Reading a nanobody interface on a bacterial DNA polymerase

A lone phenylalanine, set in a loop just beyond a helix, is the landmark of this site on a DNA polymerase from Bacillaceae. Around it lies a largely nonpolar surface of helices and loops, and the binder is a nanobody of 126 residues. Nothing here is measured in an experiment: all structures and binding effects are computational predictions.

The target sequence, which may be one domain of the enzyme, is: MKTINIDIETYSSVDLAKSGVYRYVEADDFEVMLFAYSVDSGPVQVIDLANCESIPSEIEQAIFNENITKWAFNAQFERICLSKHFKRDLSPVDWRCTMVWSAYLGLPLSLEGAAMVTGADKQKLSEGKDLIRFFSIPCKPTKTNGGRTRNLKEHDPNRWERFKAYNRRDVETEIAIQEKLSKFPMPEAEWNNYFLDQLINDRGIKLDLELVAQAIKCDDLIRGELISRMKEITRLQPYERNY

The starting nanobody is: QVQLVESGGGLVQAGGSLRLSCAVSGRIFDRSTVGWFRQAPGKEREFVATIYVAFGYTLYADSVKGRFTISRDTAKNMVFLQMNSLKIEDTALYYCAVKVRPAASLSDYLYGMDYWGQGTQVTVSS

Co-folded model of the target and the binder:
């Protein structure tokens, strides 16, 4: 086993776009619901964690094995969510991000956009937004839904089966994108910049009160100042620090 | 570090053709997205066409589909806009622009271009 491609589906009451992944996984109701994977670009398997299925022990061991490269589209999300799920830290140095590779080539930063531009997209993926809205974020309580604030698999089993198919297809699409990108390999120096950026992000802005104090101007400026200082110290070109 | 030089503008009769060229300096051409934009007097700048240089994928504004063709020559670091069946409403200042992966951020991918040319005038007469 040399590589594993991963895509997960999660639930959290914390807004991912507003709060970022580190806050998202700290919600009391955070849950990894689906785990799709492919070993060495092979057939995709979907593990329905919400239906009491378990990630195979050899796959869990592979996730923690530094000699096995883990791939995901926006890999920070998978790494941080799975760290919380397993209650064990995952180092970024053996994770690679297909979104980062796409960005290196000036491509769209979405799975759908990157697939379209590379010619890897054979099917539309737009239905995934509706499924994520239904299962992955809170819903409004109504009389029809009995006042619930979260939709579970039993509330719409047909949509749940489509959600599993979506999870599988995202891994297949990432692999297809990687085949297209393989003609334009990202240099190892750029991967090293990504790893160091991820290590800095894992420590967060709380790493050094002096650094926070020096970046005193405003929310946007503070983020910009910290990124610039980290780039000078680390030679990294950070991606998506502003989740 | 990136310079853009447009050429090929001029005066042309309606129904005619014109070819704009954009020379892109720098080592980033193969990893870039290059676009053409236009601005008519008193109007906002609008998107015309773009090409993702690595894969040759193209996008067009609805107003120019079927009439304009964007293309690239990677050996010469050049992008072209072939404009056919020109209309009076195509009269504008045409800009070449380049988007590259910024060292600091992925957040400006959407519509922000990193470098702009000075523009070349296209005038379509009746």
């Amino acid at each position: 086993m040399k590589t594993i491609n991963i895509d997960i589906e999660t639930y959290s009451s914390v807004d991912l776009a507003k709060s970022g992944v580190y806050r998202y996984v700290e919600a009391d109701d955070f849950e990894v619901m689906l785990f799709a994977y492919s070993v060495d670009s092979g057939p995709v398997q979907v593990i329905d964690l919400a239906n009491c299925e378990s990630i195979p022990s050899e796959i869990e061991q592979a996730i923690f094995n530094e000699n096995i490269t883990k791939w995901a589209f926006n890999a920070q999300f998978e790494r941080i969510c799975l760290s919380k799920h397993f209650k064990r830290d995952l180092s970024p140095v053996d994770w690679r991000c297909t979104m980062v590779w796409s960005a290196y080539l000036g491509l769209p930063l979405s799975l759908e956009g990157a697939a379209m531009v590379t010619g890897a997209d054979k099917q539309k993926l737009s239905e995934g937004k509706d499924l994520i809205r239904f299962f992955s974020i809170p819903c409004k309580p109504t009389k029809t839904n009995g006042g619930r604030t979260r939709n579970l698999k039993e509330h719409d089993p047909n949509r749940w089966e489509r959600f599993k198919a979506y999870n599988r297809r995202d891994v297949e699409t990432e692999i297809a994108i990687q085949e297209k990108l393989s003609k334009f390999p990202m240099p190892e120096a750029e991967w090293n910049n990504y790893f160091l950026d991820q290590l800095i992000n894992d420590r967060g802005i709380k790493l050094d009160l002096e650094l926070v104090a020096q970046a005193i101007k405003c929310d946007d400026l503070i983020r910009g100042e910290l990124i610039s200082r980290m780039k000078e110290i680390t030679r990294l070109q950070p991606y998506e620090r502003n989740y | 570090q990136v310079q853009l030089v447009e050429s090929g503008g001029g005066l042309v009769q309606a129904g005619g053709s014109l070819r704009l060229s954009c020379a892109v300096s720098g080592r980033i051409f193969d990893r870039s997205t290059v676009g053409w934009f236009r601005q008519a007097p008193g109007k906002e700048r609008e998107f015309v066409a773009t090409i993702y240089v690595a894969f040759g994928y193209t996008l067009y504004a609805d107003s120019v589909k079927g009439r304009f063709t964007i293309s690239r020559d990677t050996a010469k670091n050049m992008v072209f806009l072939q404009m056919n069946s020109l209309k009076i409403e195509d009269t504008a200042l045409y800009y070449c622009a380049v988007k590259v992966r910024p060292a600091a951020s992925l957040s400006d991918y959407l519509y922000g271009m990193d470098y702009w040319g000075q523009g070349t005038q296209v005038t379509v007469s009746s």

Residues are numbered sequentially along each chain, with no antibody numbering scheme. Each design makes one change to the best design so far and is compared with it.

Phe55, in the binder's CDR2 loop, rests against the target's Leu107, Thr118, Lys180, Leu181 and Phe184. What does F55N do?

Prediction: The design ranks far worse, and the change is dropped. No reliable binding position emerges for it. A small polar amide is probably a poor substitute for an aromatic ring among these mostly greasy neighbours.

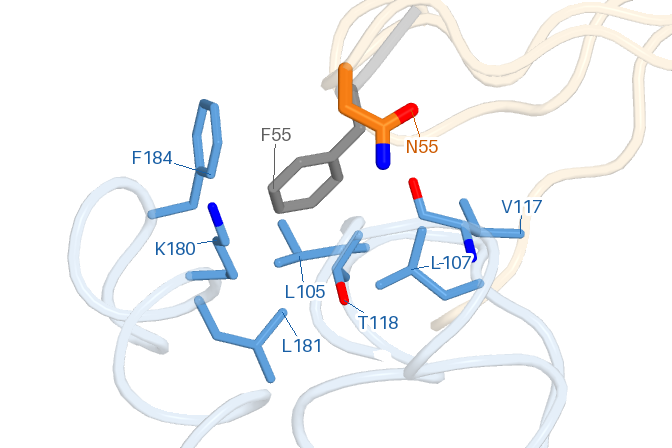
F55N is overlaid on the earlier design's pose, with the old side chain gray, the new one orange and target residues, including Leu107, Leu181 and Phe184, blue. Only one of the repeated predictions is pictured each time, with dashes for its possible hydrogen bonds; the text goes by what most predictions agree on, which may be fewer bonds.

The binder's Lys99, in CDR3, has no lasting contact with the target. How does K99R fare?

Prediction: Far weaker binding is predicted, so lysine stays. The variant finds no convincing placement on the target. Arginine keeps the positive charge in a bulkier group, and the contacts do not explain the drop.

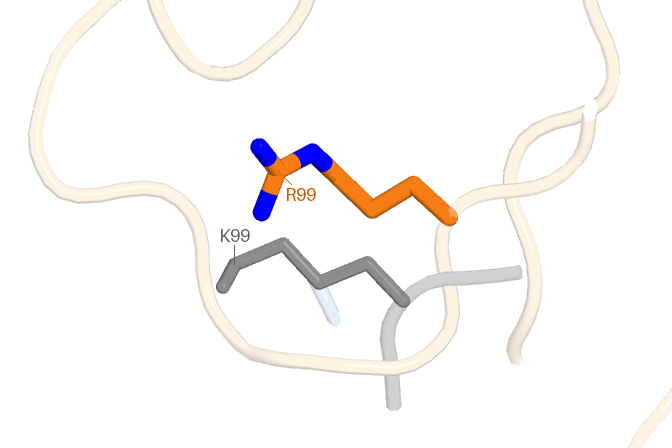
K99R is shown, with no target residue near enough to draw.

Tyr52, in the binder's CDR2, lies against the target's Gly106, Leu107, Pro108 and Val117. What follows when Y52F removes its hydroxyl?

Prediction: This design ranks far better and becomes the best design so far. The nanobody shifts, and Phe52 touches just Pro108 and Val117. In CDR3, Pro102 now meets the target's Ala103 and Leu109, and the binder's Ala103 forms a backbone-to-backbone hydrogen bond with that same leucine. Meanwhile the binder's Thr33 loses its hydrogen bond to the target's Gly106 backbone, and the binder's Tyr109 leaves the target's Leu109. A plain ring may suit this nonpolar spot better and let CDR3 settle closer.

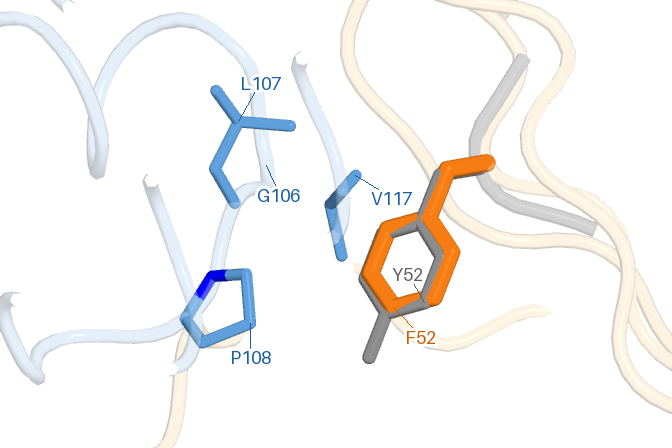
Y52F is shown with the target's Gly106, Leu107, Pro108 and Val117.

The binder's Ala103 now bonds through its backbone to the target's Leu109. What is the effect of A103P?

Prediction: The change is expected to hurt badly and is not kept. Proline retains that bond and adds contact with the target's Leu107 and Pro108. However, the binder's Ala104 loses its hydrogen bond to the target's Ser110, and the binder's Tyr109 loses both its bond to the Leu107 backbone and its contact with Pro108. The rigid ring probably pushes neighbouring residues out of position.

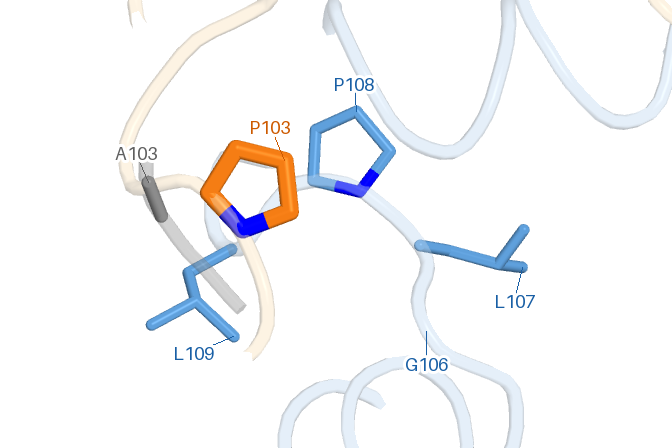
A103P is shown beside the target's loop from Gly106 to Leu109.

Ala54, in the binder's CDR2, only grazes the target's Leu105 and Phe184. How does A54I compare?

Prediction: It is predicted to bind more tightly and is carried forward with Y52F. Isoleucine sits firmly against both target residues. Its larger hydrocarbon side chain likely fills space that alanine leaves open.

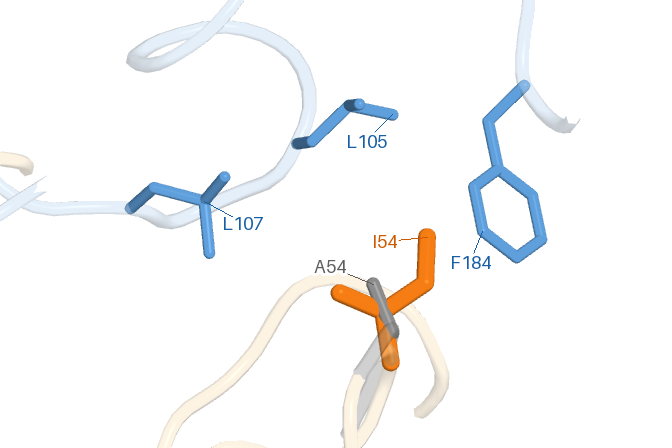
A54I is shown with the target's Leu105, Leu107 and Phe184.

The backbone of the binder's Ala104, in CDR3, makes a hydrogen bond to the target's Ser110. What does A104P bring?

Prediction: The ranking is about the same, and alanine stays. Pro104 keeps the bond and adds another to the backbone of Ser110. The loop seems to accommodate proline here, though the extra bond brings no clear benefit.

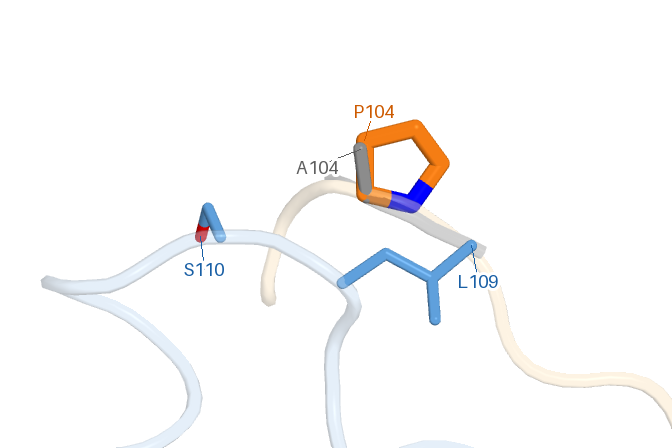
A104P is shown with the target's Leu109 and Ser110.

With Ile54 in place, the binder's Ala103 still bonds to the backbone of the target's Leu109. How does A103P do in this setting?

Prediction: It ranks worse and is set aside. Proline again keeps its backbone bond and touches the target's Leu107 and Pro108, while the link from the binder's Ala104 to the target's Ser110 disappears. That loss is common to both A103P designs, suggesting that the added packing cannot pay for a disturbed neighbour.

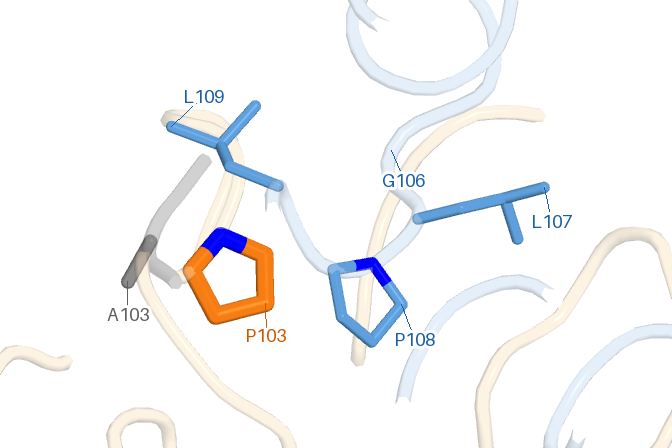
A103P is shown in the Ile54 design, with the target's Gly106, Leu107, Pro108 and Leu109.

Ser107, in the binder's CDR3, makes no consistent contact with the target. What happens when S107D puts a negative charge there?

Prediction: Modelled binding is essentially unchanged, so serine remains. Aspartate also stays clear of the target, and presumably has no partner there to attract or repel.

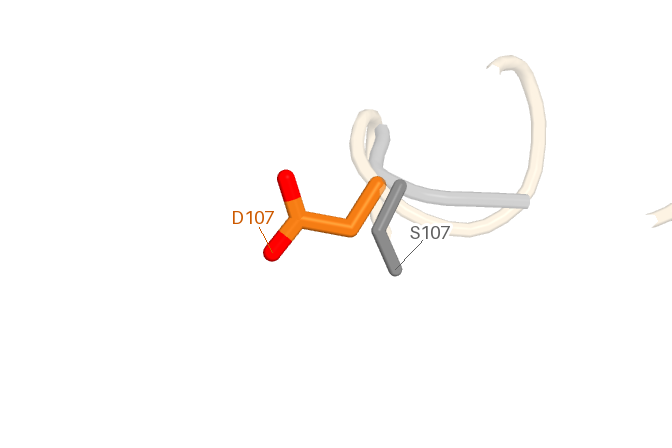
S107D is shown, with no target residue within drawing range.

The binder's Lys99 still sits apart from the target. What does K99R do alongside Phe52 and Ile54?

Prediction: This time the two designs rank about equally, and lysine is retained. Arg99 forms no lasting contact either. The contrast with the earlier K99R design suggests that the effect depends on the rest of the binder, though the contacts do not reveal how.

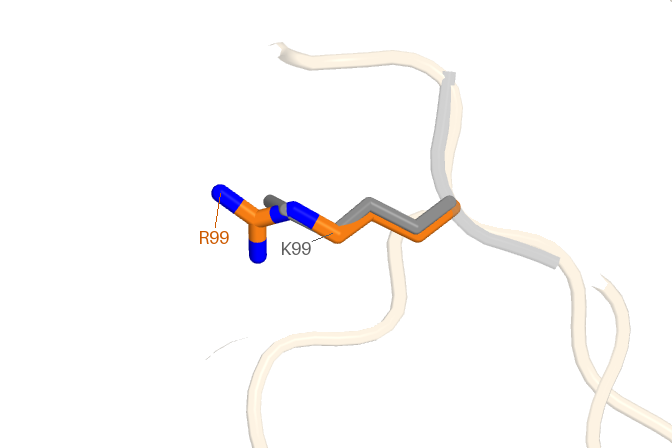
K99R is shown in the design carrying Phe52 and Ile54, with no target residue close enough to include.

Tyr57, in the binder's CDR2, leans on the target's Met116 and Val117. Where does Y57I rank?

Prediction: It ranks far worse, and tyrosine is kept. Isoleucine touches Val117 but loses Met116. Although nonpolar, the shorter, branched side chain apparently cannot cover the same surface.

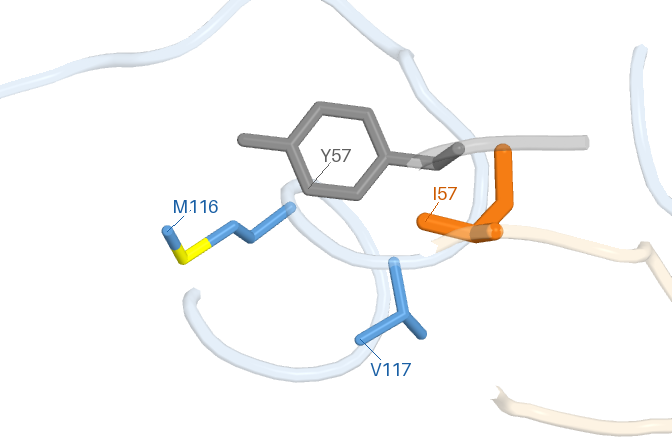
Y57I is shown with the target's Met116 and Val117.

Y57Q replaces that same binder tyrosine, over the target's Met116 and Val117, with a flexible polar side chain. What is the result?

Prediction: The design is predicted to bind more weakly and is dropped. Glutamine reaches both target residues, so reach alone seems insufficient. Together, the two replacements suggest that this patch prefers a broad aromatic face.

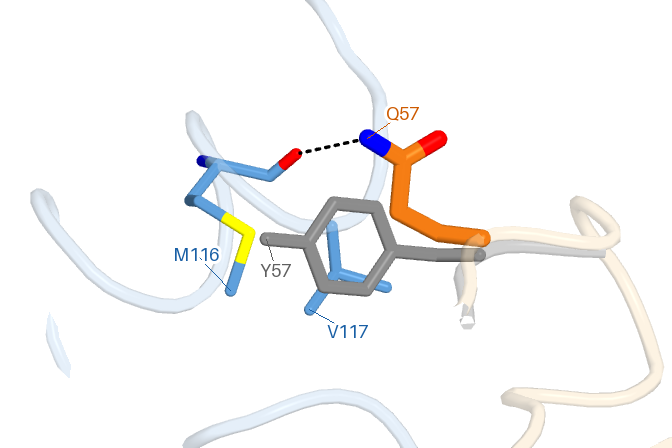
Y57Q is shown with the target's Met116 and Val117.

Arg31, in the binder's CDR1, lies along the target's Tyr104 and Leu105. What comes of R31T?

Prediction: The change is expected to make little difference, and arginine stays. Threonine keeps Leu105 and gives up Tyr104, which suggests that the latter contact contributes little.

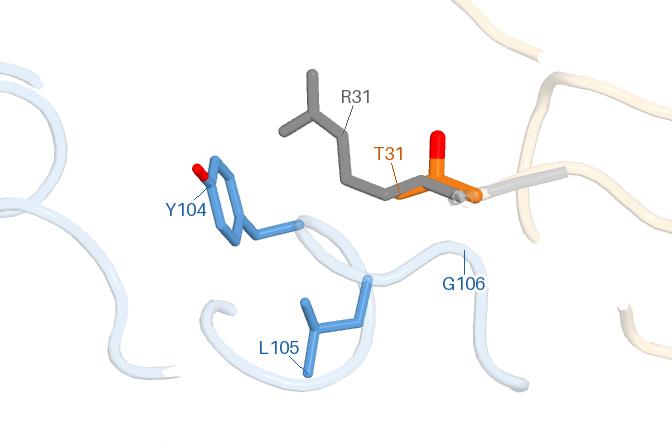
R31T is shown with the target's Tyr104, Leu105 and Gly106.

Met113, in the binder's CDR3, has no regular contact with the target. How does M113Y turn out?

Prediction: It ranks better and joins Y52F and A54I in the best design so far. Tyr113 does not engage the target either, so contacts cannot explain the gain. The ring might support the shape of CDR3, but that is conjecture.

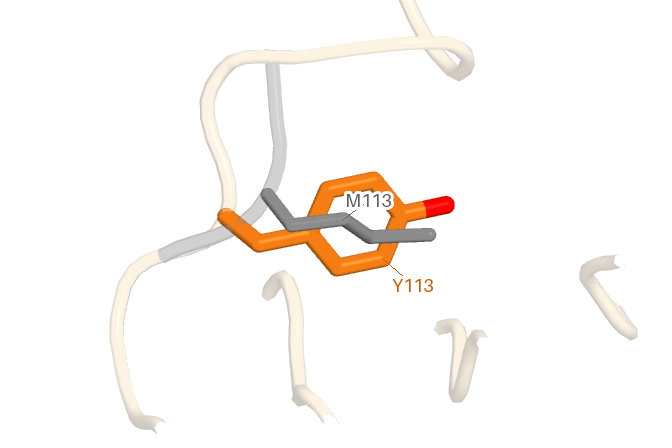
M113Y is shown, with no target residue near enough to appear.

The binder's Ala104 now hydrogen-bonds to the target's Ser110 in two ways, one of them backbone to backbone. What does A104P do here?

Prediction: The ranking hardly moves, and alanine is retained. Proline preserves both bonds, probably because they rely on the binder's backbone carbonyl, which either residue supplies.

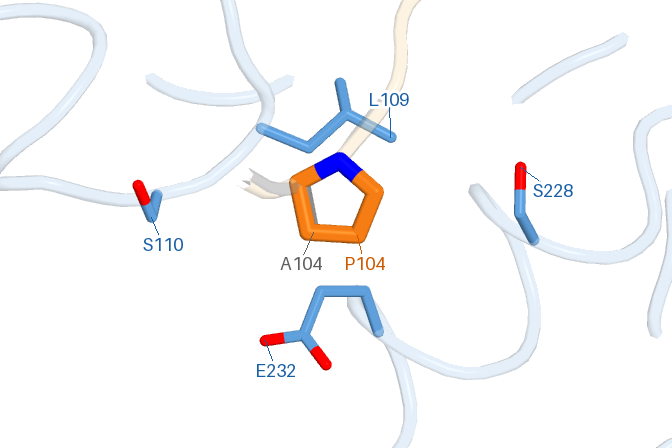
A104P is shown with the old binder overlaid on the new pose, alongside the target's Leu109, Ser110, Ser228 and Glu232.

The best design overall carries Y52F, A54I and M113Y. It ranks far better than the starting nanobody, and its interface is predicted with confidence.

Its sequence is: QVQLVESGGGLVQAGGSLRLSCAVSGRIFDRSTVGWFRQAPGKEREFVATIFVIFGYTLYADSVKGRFTISRDTAKNMVFLQMNSLKIEDTALYYCAVKVRPAASLSDYLYGYDYWGQGTQVTVSS

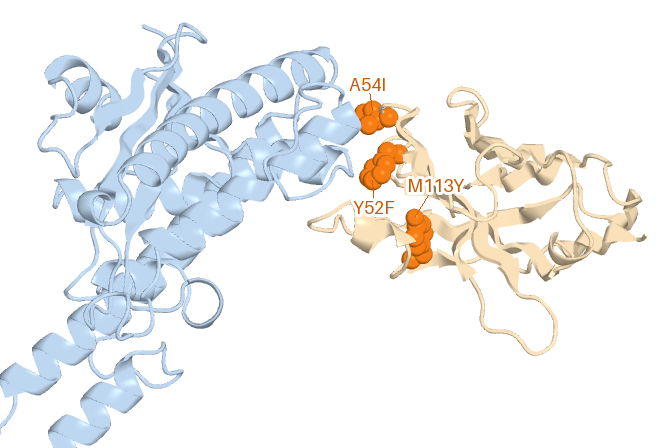
The whole final complex is shown with the target pale blue, the binder pale orange and the side chains that differ from the start as orange spheres.

What does this target want from a binder? The predictions favor a nonpolar, largely aromatic CDR2: phenylalanine at 52 against the target's Pro108 and Val117, isoleucine at 54 against Leu105 and Phe184, phenylalanine at 55 among Leu107, Leu181 and Phe184, and tyrosine at 57 across Met116 and Val117. In CDR3, they favor a backbone that lets binder positions 103 and 104 hydrogen-bond to the target's Leu109 and Ser110, with tyrosine at 113 away from the interface.

Threonine at binder position 31, proline at 104 and aspartate at 107 appear tolerated without gain. The predictions argue against asparagine at 55, isoleucine or glutamine at 57 and proline at 103, and they give no reason to risk arginine at 99.